Engineer: The target is a YCII-related domain-containing protein from Bacteroidota: MKHLHTALLLVLPSLAIAQRTFDVTIADSTYHMKQYWFVLYTTGPDTTQLDSSTSADLLKAHLAHQGEQAKRGLIQVGGPFGDKSNWRGLLLYDCETKEEVEGYLRQDPFVQRGKLAYDIHPWYGAIGTVLRYRGSTSALPSIMRS

The starting binder is an antibody Fv, numbered sequentially along each chain: VH: QVQLQESGPGLVKPSETLSLTCTVSGFPISKHDWHWVRQAPGKGLEWLGVIYRSGDKNYNTPFTSRLTISVDTSKNQFSLKLSSVTAADTAVYYCARERSLAFDHWGQGTLVTVSS VL: EIVLTQSPDFQSVTPKEKVTITCRASQSVKFGLHWYQQKPDQSPKLLIKHADEPESGIPSRFSGSGSGTDFTLTINSLEAEDAATYYCQQTFEIPLTFGQGTKLEIK

Predicted complex (target, then binder):
């Protein structure tokens, strides 16, 4: 596996608006960089305890939403965090703009219910670093806590 | 600037295949999701189907056996084929770009008449 | 499939008046509803996305509101150029569906 070098990311200027792809040469190696959208799901403002049937319905709808986004080629990588914190999960989107990504996130049932909130950041990775979901929409990891 | 243009025969005989192409300029077709919508004369809009940037597709239920949507990334085009047409398939056909679930760019539309 | 019912089907309106068009979904589409304007012999044009977000370049007299099953498009001070047919669309689930349309004419 080729490692993404931290020094490459630290020297990148804030060329956010004009450049979505670029090459960087370190020693004799050239890295083909592409901008993705890093999404951090966090605990949302609605702390209301849901009954078990409502929780199950929301979880099913959330997984279906993420599966559809992966099937469409929008979500490249996703999964829950394994510890107990305000950080619930991450997603990497391959989309043109932050506004496009926000439109998809606002359709997530957990976001709509206020159970999740999100932060969106531009993230630069070498082409070939991004993992892809394989299989059906039911293959996505759950990030729900209720 | 994204621009979409539909092209294809304006007259199709019953039972034959309606075939249209949407040519996209201003952006690579592989970066967005693309829809076909039609409008029968004097009627409303009817969604036909989508091809996503992933290559996956969804078709409206009445068309699942007759509709094919495909993409040619080298020509920056996507296409519609509707088999076994009848007079009920007479309509203006639009291609459209989806961004964040909304259709923010539409072609000008092309009238296809199904007549013997 | 989700049926969208617009009201009214047709309205004859005076310039500078406020116009309200409604769209009711047969089941919740949450915020997955969008509004389009179609002038005679033209393609549809996106006005409002996600229920209440105007598309870039849309005049401020157009606004959208609602969520779930009940949605409203408002034109606060109608201009003559606003004579058109207006469609709502849901993108909450496949198949995507449009309302039947609301035609506005100028008196």
């Amino acid at each position: 596996m080729k490692h993404l070098h931290t020094a490459l990311l630290l020297v990148l200027p804030s060329l956010a608006i004009a450049q979505r792809t670029f090459d960087v040469t370190i020693a004799d190696s050239t890295y083909h960089m592409k901008q993705y959208w890093f999404v951090l799901y966090t605990t949302g403002p609605d702390t209301t305890q849901l009954d078990s049937s409502t929780s199950a319905d929301l979880l099913k709808a959330h997984l279906a939403h993420q599966g559809e986004q992966a099937k469409r080629g929008l979500i490249q990588v996703g999964g829950p965090f394994g510890d107990k914190s305000n950080w619930r999960g991450l997603l990497l989107y391959d989309c043109e703009t932050k506004e496009e990504v926000e439109g998809y996130l606002r359709q997530d049932p957990f976001v709509q219910r206020g159970k999740l909130a999100y932060d969106i950041h531009p993230w630069y990775g070498a082409i070939g670093t991004v993992l892809r979901y394989r299989g059906s929409t039911s293959a996505l990891p759950s990030i729900m806590r209720s | 600037q994204v621009q979409l243009q539909e092209s294809g025969p304006g007259l199709v005989k019953p039972s034959e295949t309606l075939s249209l192409t949407c040519t996209v300029s201003g952006f690579p077709i592989s970066k967005h999701d693309w829809h076909w919508v039609r409008q029968a004369p004097g009627k409303g809009l009817e969604w036909l189907g989508v091809i996503y940037r992933s290559g996956d597709k969804n078709y409206n239920t009445p068309f699942t056996s007759r509709l094919t949507i495909s993409v040619d990334t080298s020509k920056n085009q996507f296409s519609l084929k509707l088999s076994s047409v009848t007079a009920a398939d007479t309509a203006v056909y639009y291609c459209a770009r989806e961004r964040s679930l909304a259709f923010d760019h539409w072609g000008q539309g092309t009238l296809v008449t199904v007549s013997s | 499939e989700i049926v969208l019912t617009q009201s009214p089907d047709f309205q004859s309106v005076t310039p500078k008046e406020k116009v309200t068009i409604t769209c009711r979904a047969s089941q919740s589409v949450k915020f997955g509803l969008h509004w389009y304007q179609q002038k005679p012999d033209q393609s549809p044009k996106l006005l409002i996305k996600h229920a209440d977000e105007p598309e870039s370049g849309i005049p401020s007299r157009f606004s959208g509101s609602g969520s779930g099953t009940d949605f409203t498009l408002t034109i606060n001070s109608l201009e003559a150029e606003d004579a058109a047919t207006y469609y709502c669309q849901q993108t909450f689930e496949i198949p995507l569906t449009f309302g039947q349309g609301t035609k506005l004419e100028i008196k």

Where do they meet?

Analyst: On a patch of target helices and loops. The heavy chain faces the target's basic K71 and R72, acidic E96 and E100, and aromatic Y104, while the light chain reaches its R106 and Q112. All structures and binding effects here are computed, not measured.

Engineer: Light H50, in CDR-L2, grazes target G103 and Q107. How would H50A change engagement?

Analyst: It leaves predicted engagement about unchanged. Alanine makes no lasting contact, so the histidine ring probably contributes little here. The starting design remains our baseline.

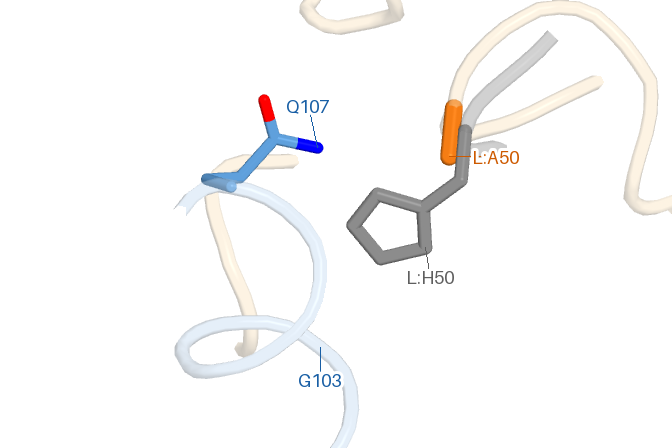
Light H50A by target G103 and Q107, with the old side chain gray, the new one orange and target residues blue. Only one of the repeated predictions is pictured each time, with dashes for its possible hydrogen bonds; the text follows the consensus of the predictions, so the two can differ.

Engineer: Heavy R53, in CDR-H2, rests against target L74 and forms a salt bridge with E100. Heavy E98, in CDR-H3, pairs with target R72. Is binding better after R53D with E98D, or not?

Analyst: It's predicted to be far worse, with no reliable placement of the antibody. Reversing the charge beside target E100 could cause repulsion, though this mutant doesn't separate the mutations.

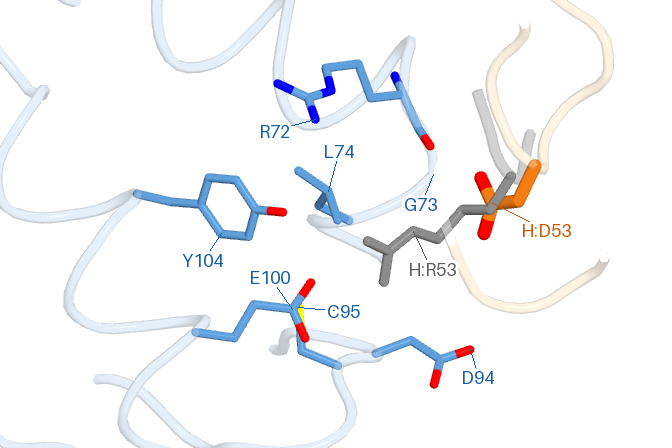
Heavy R53D, laid onto the baseline pose, near target R72, L74, D94 and E100.

Engineer: Heavy Y52, in CDR-H2, lies against target R72, and light E53, in CDR-L2, pairs with target R106. I'm worried heavy Y52E with light E53D might wreck binding. Should I be?

Analyst: Yes, binding is predicted to worsen sharply, and the new contacts are uncertain. Losing an aromatic surface against arginine may hurt, as may shortening the acid that reaches target R106.

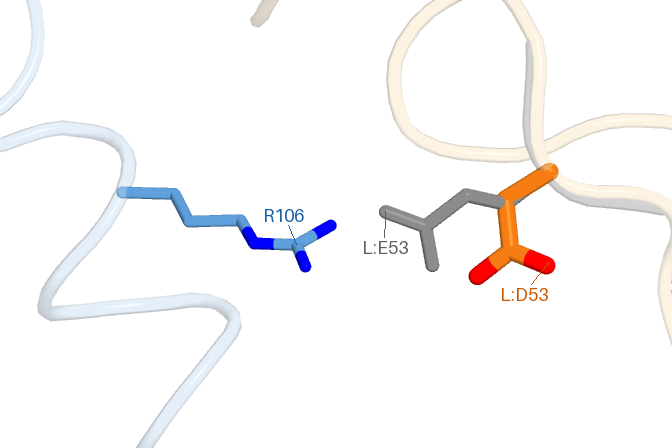
Light E53D, overlaid on the baseline pose, beside target R106.

Engineer: Heavy S54, in CDR-H2, hydrogen-bonds to the target backbone at K71 and R72. Heavy S100, in CDR-H3, does so at E99 and E100. Is the S54K, S100Y mutant worse at binding than the baseline?

Analyst: Yes, far worse in the prediction, which finds no convincing arrangement. Serine can hydrogen-bond very close to a backbone, where lysine or tyrosine may not fit.

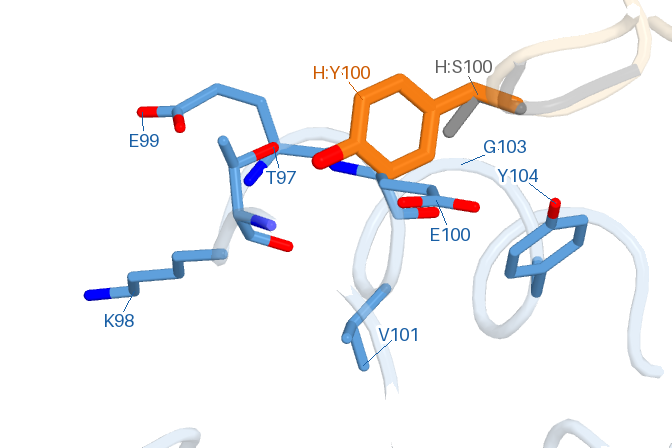
Heavy S100Y, placed on the baseline pose, near target E99, E100, G103 and Y104.

Engineer: Heavy F27, in CDR-H1, touches target E96. Does F27H, together with S54T at that backbone-gripping heavy serine, make a better or a worse binder?

Analyst: A worse predicted binder, with no dependable pose. Threonine keeps the hydroxyl, but its methyl might crowd the target backbone, and histidine may pack less well than phenylalanine. Either could be responsible.

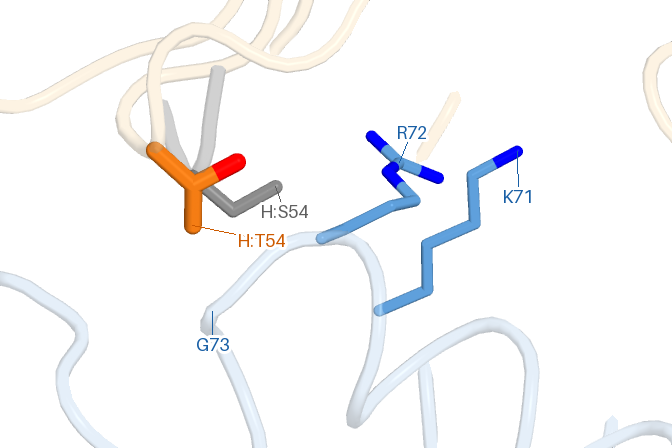
Heavy S54T beside target K71, R72 and G73.

Engineer: Heavy H32, in CDR-H1, leans on target E96, and heavy D56, in CDR-H2, on target K71. Were the binder to carry H32Y and D56T, how would it fare?

Analyst: Likely better than the baseline, so both carry forward. Heavy Y32 still meets target E96, and heavy T56 adds a hydrogen bond to the target's K71 backbone. Heavy K31 gains a salt bridge with target E96, and heavy S100 a bond to the target's G103 backbone. These polar contacts may explain the gain, but neither mutation can be credited alone.

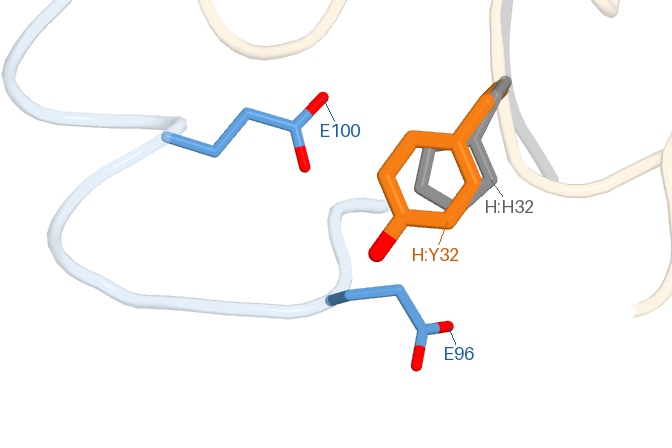
Heavy H32Y with target E96 and E100.

Engineer: Heavy D33, in CDR-H1, pairs with target R72, and heavy S100 now bonds to the target backbone at E100 and G103. How would D33Y with S100H change engagement?

Analyst: It greatly weakens predicted engagement, and no clear binding mode emerges. Plausibly, target R72 misses its charge partner, or a ring again overfills the space at heavy position 100.

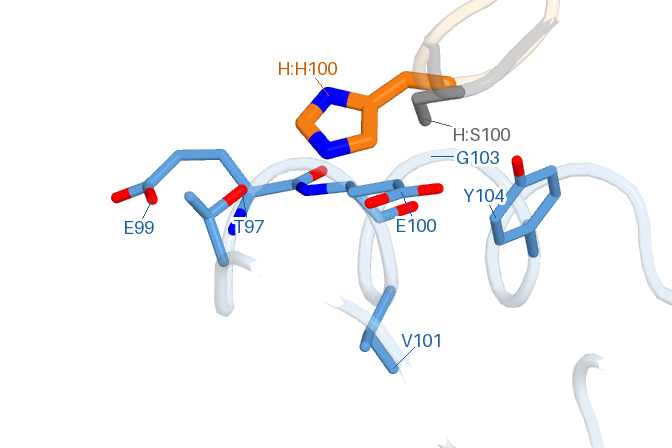
Heavy S100H, superimposed on the baseline pose, near target E100, G103 and Y104.

Engineer: Light K30 and F31, in CDR-L1, both sit against target Q112. Is binding better after K30S with F31L, or not?

Analyst: Better, yes, by prediction, and this becomes the baseline. Light S30 hydrogen-bonds to target Q112, while light L31 only brushes target R106, Q107 and Q112. Heavy S100 loses its bond to target G103. A short hydroxyl may suit the glutamine better than a flexible lysine does, though both mutations arrive together.

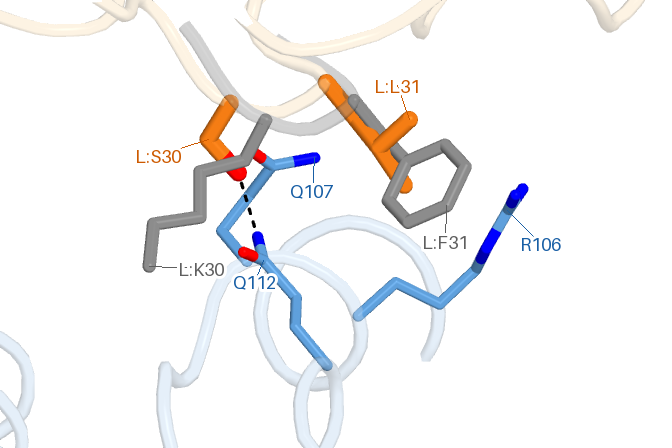
Light K30S and F31L with target R106, Q107 and Q112.

Engineer: Heavy R99, in CDR-H3, hydrogen-bonds to target T97 and lies along E100. Should I worry that R99S might wreck binding?

Analyst: No, it seems to leave predicted binding alone. Serine hardly reaches target E100, suggesting that the arginine's contacts are dispensable in this setting. The baseline keeps R99.

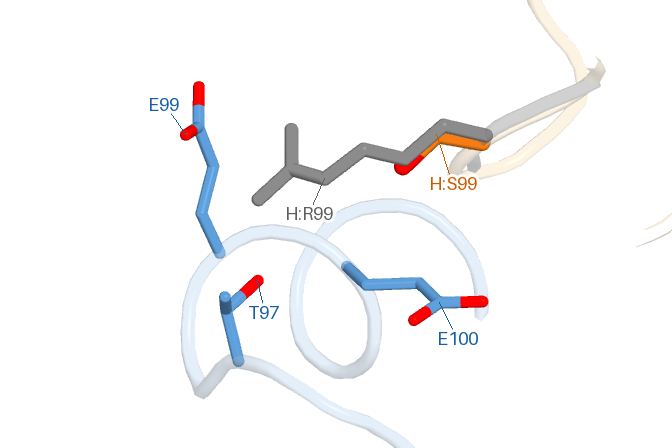
Heavy R99S near target T97, E99 and E100.

Engineer: Heavy T56 bonds to the target's K71 backbone, and heavy E98 pairs with target R72. Is the T56D, E98D mutant worse at binding than the baseline?

Analyst: No, it's predicted to be better, and both mutations stay. The restored heavy D56 rests on target K71, and heavy D98 keeps the bridge to R72. Heavy Y32 gains a hydrogen bond to target E100 and heavy Y52 one to target E68, although heavy R53 loses its salt bridge. Aspartate may complement the lysine, or the shorter acid at heavy 98 may let the loops settle differently. Since E98D is tolerated here, R53D looks the likelier culprit in their earlier pairing.

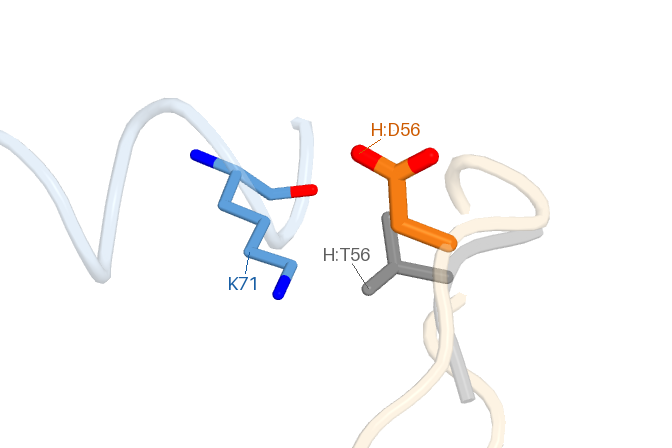
Heavy T56D beside target K71.

Engineer: With heavy D56 back against target K71, does D56G make a better or a worse binder?

Analyst: A worse one, as modelled. Glycine holds no steady contact, heavy Y32 lets go of target E100, and heavy S54 loses its backbone bond to target R72. Heavy R53 regains its bridge, apparently without compensating. The aspartate may help position the surrounding loops, which flexible glycine would do poorly.

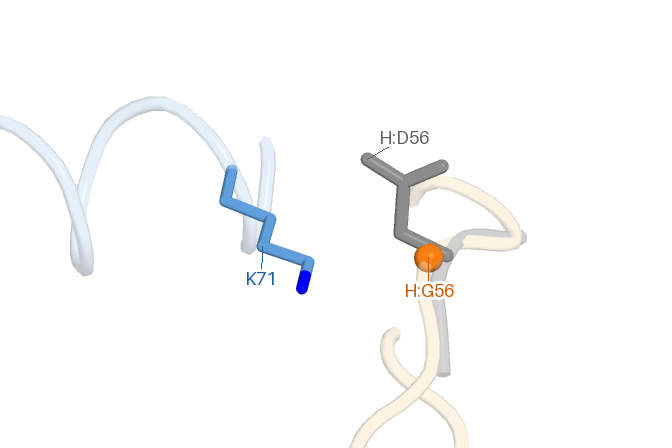
Heavy D56G next to target K71.

Engineer: Heavy L101, in CDR-H3, nestles against target Y104 and Q107, and light G32, in CDR-L1, skims that same Q107. Were the binder to carry heavy L101I and light G32A, how would it fare?

Analyst: Likely far worse than the baseline, with no trustworthy predicted pose. Both changes look mild, but isoleucine branches nearer the backbone and alanine adds a methyl. Space around target Q107 may be too tight for one or both.

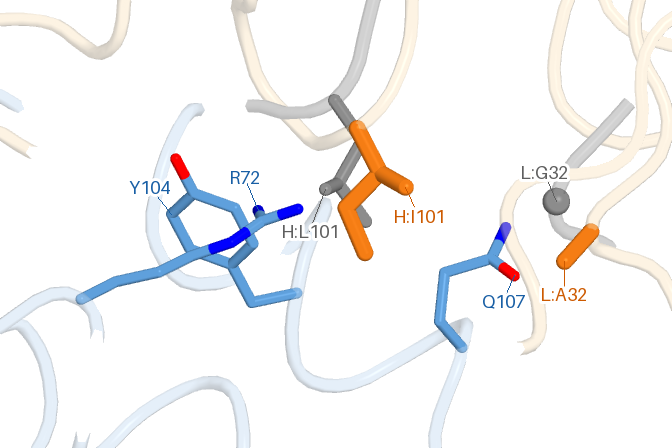
Heavy L101I and light G32A, laid onto the baseline pose, with target R72, Y104 and Q107.

Engineer: Light S30 now bonds to the target's Q107 backbone, and light D52, in CDR-L2, forms a salt bridge with target R106. How would S30N with D52S change engagement?

Analyst: It weakens computed engagement severely. Light N30 hydrogen-bonds to target Q112, but light S52 has no stable partner. Heavy Y32 loses its bond to target E100, and heavy Y52 its packing against target E68 and K71. The missing salt bridge is a plausible cause, though it isn't isolated.

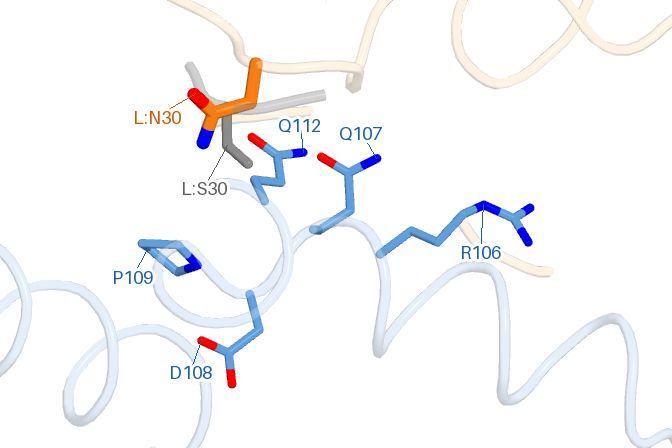
Light S30N near target R106, Q107, P109 and Q112.

Engineer: Light L31 currently lies against target R106 and Q112. Is binding better after L31F, or not?

Analyst: Better, yes, in the prediction, so phenylalanine returns to the baseline. It touches the same residues, while light S30 gains a bond to the target's R106 backbone and packing against Q107 and Q112. Hydrogen bonds from heavy S54 to target R72 and light H50 to target Q107 drop out. A flat ring probably covers arginine and glutamine better, which suggests that light K30S drove the earlier paired gain.

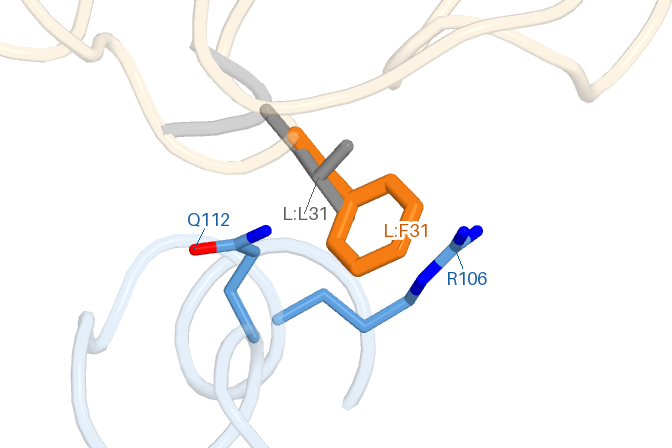
Light L31F with target R106 and Q112.

Engineer: Heavy D56 touches target K71, and heavy R99 now has a salt bridge with target E100. I'm worried D56G with R99S might wreck binding. Should I be?

Analyst: Yes, predicted binding falls steeply. Neither new residue keeps hold of the target, and heavy Y32 loses target E100. D56G alone does less damage and R99S alone is neutral, but on earlier baselines. The arginine may matter more now that it pairs with E100, or once the aspartate is gone.

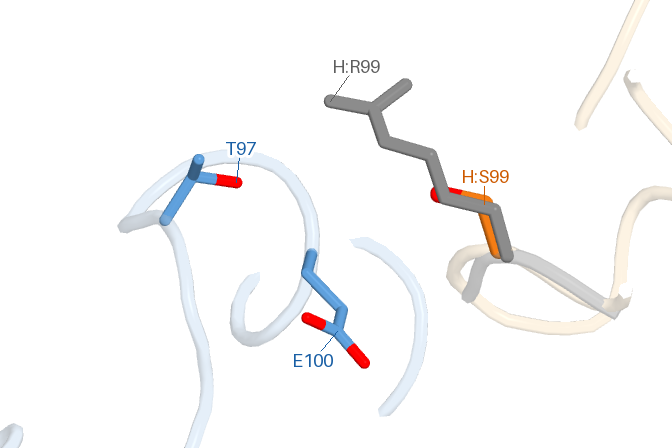
Heavy R99S beside target T97 and E100.

Engineer: Light F92, in CDR-L3, covers target Q107 and P109, and heavy D56 still meets target K71. Is the mutant with heavy D56E and light F92N worse at binding than the baseline?

Analyst: Yes, it's predicted to be worse. Heavy E56 still touches target K71, but light N92 offers only a backbone hydrogen bond to target Q107, and heavy Y32 and Y52 lose packing. Aromatic rings sit well on proline, so losing that contact may be the cost, though the longer acid could contribute.

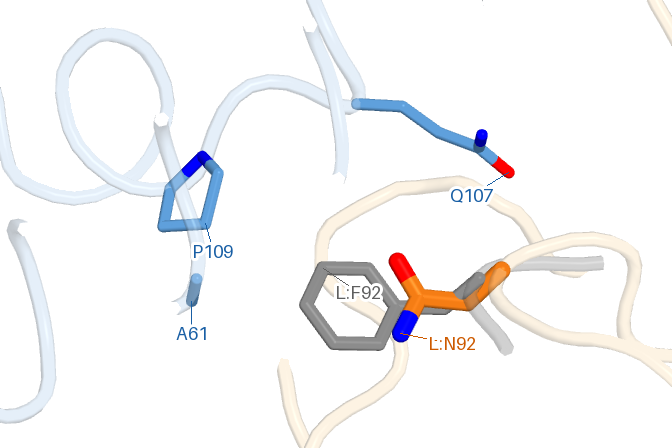
Light F92N near target A61, Q107 and P109.

Engineer: Which design comes out best overall?

Analyst: The one differing from the start by heavy H32Y, heavy E98D and light K30S. Its predicted binding is far better, with a confidently modelled interface: VH: QVQLQESGPGLVKPSETLSLTCTVSGFPISKYDWHWVRQAPGKGLEWLGVIYRSGDKNYNTPFTSRLTISVDTSKNQFSLKLSSVTAADTAVYYCARDRSLAFDHWGQGTLVTVSS VL: EIVLTQSPDFQSVTPKEKVTITCRASQSVSFGLHWYQQKPDQSPKLLIKHADEPESGIPSRFSGSGSGTDFTLTINSLEAEDAATYYCQQTFEIPLTFGQGTKLEIK

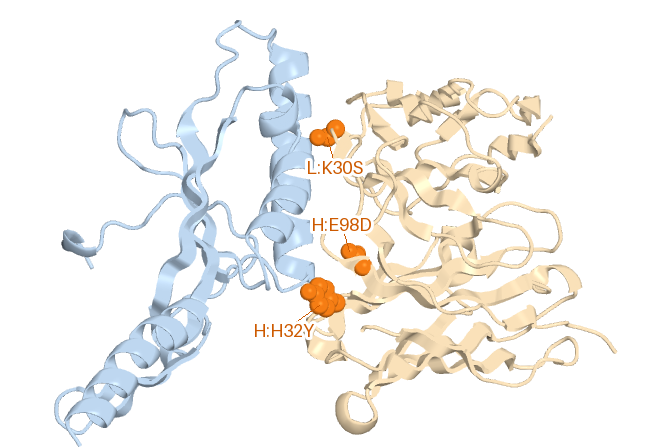
The whole final complex, target pale blue and binder pale orange, with side chains that differ from the start as orange spheres.

Engineer: What does this target want from a binder?

Analyst: The predictions favor acids facing its basic residues: heavy D33 and D98 at target R72, heavy D56 at K71, and light D52 and E53 at R106. Its acidic E96 takes heavy K31, and its E100 takes heavy Y32 and R99.

They also favor broad or nonpolar side chains for packing: heavy Y52 over target E68, K71 and R72, heavy L101 on Y104, light F31 on R106 and Q112, and light F92 on P109. Small serines suit the close approaches to the target backbone, at heavy 54, heavy 100 and light 30.

They disfavor glycine at heavy 56 and prefer phenylalanine to leucine at light 31. With less certainty, because the evidence comes from paired mutations, they argue against bulk at heavy 54 or 100, an acid at heavy 53, crowding near target Q107, and removing the acids that meet target R72 and R106.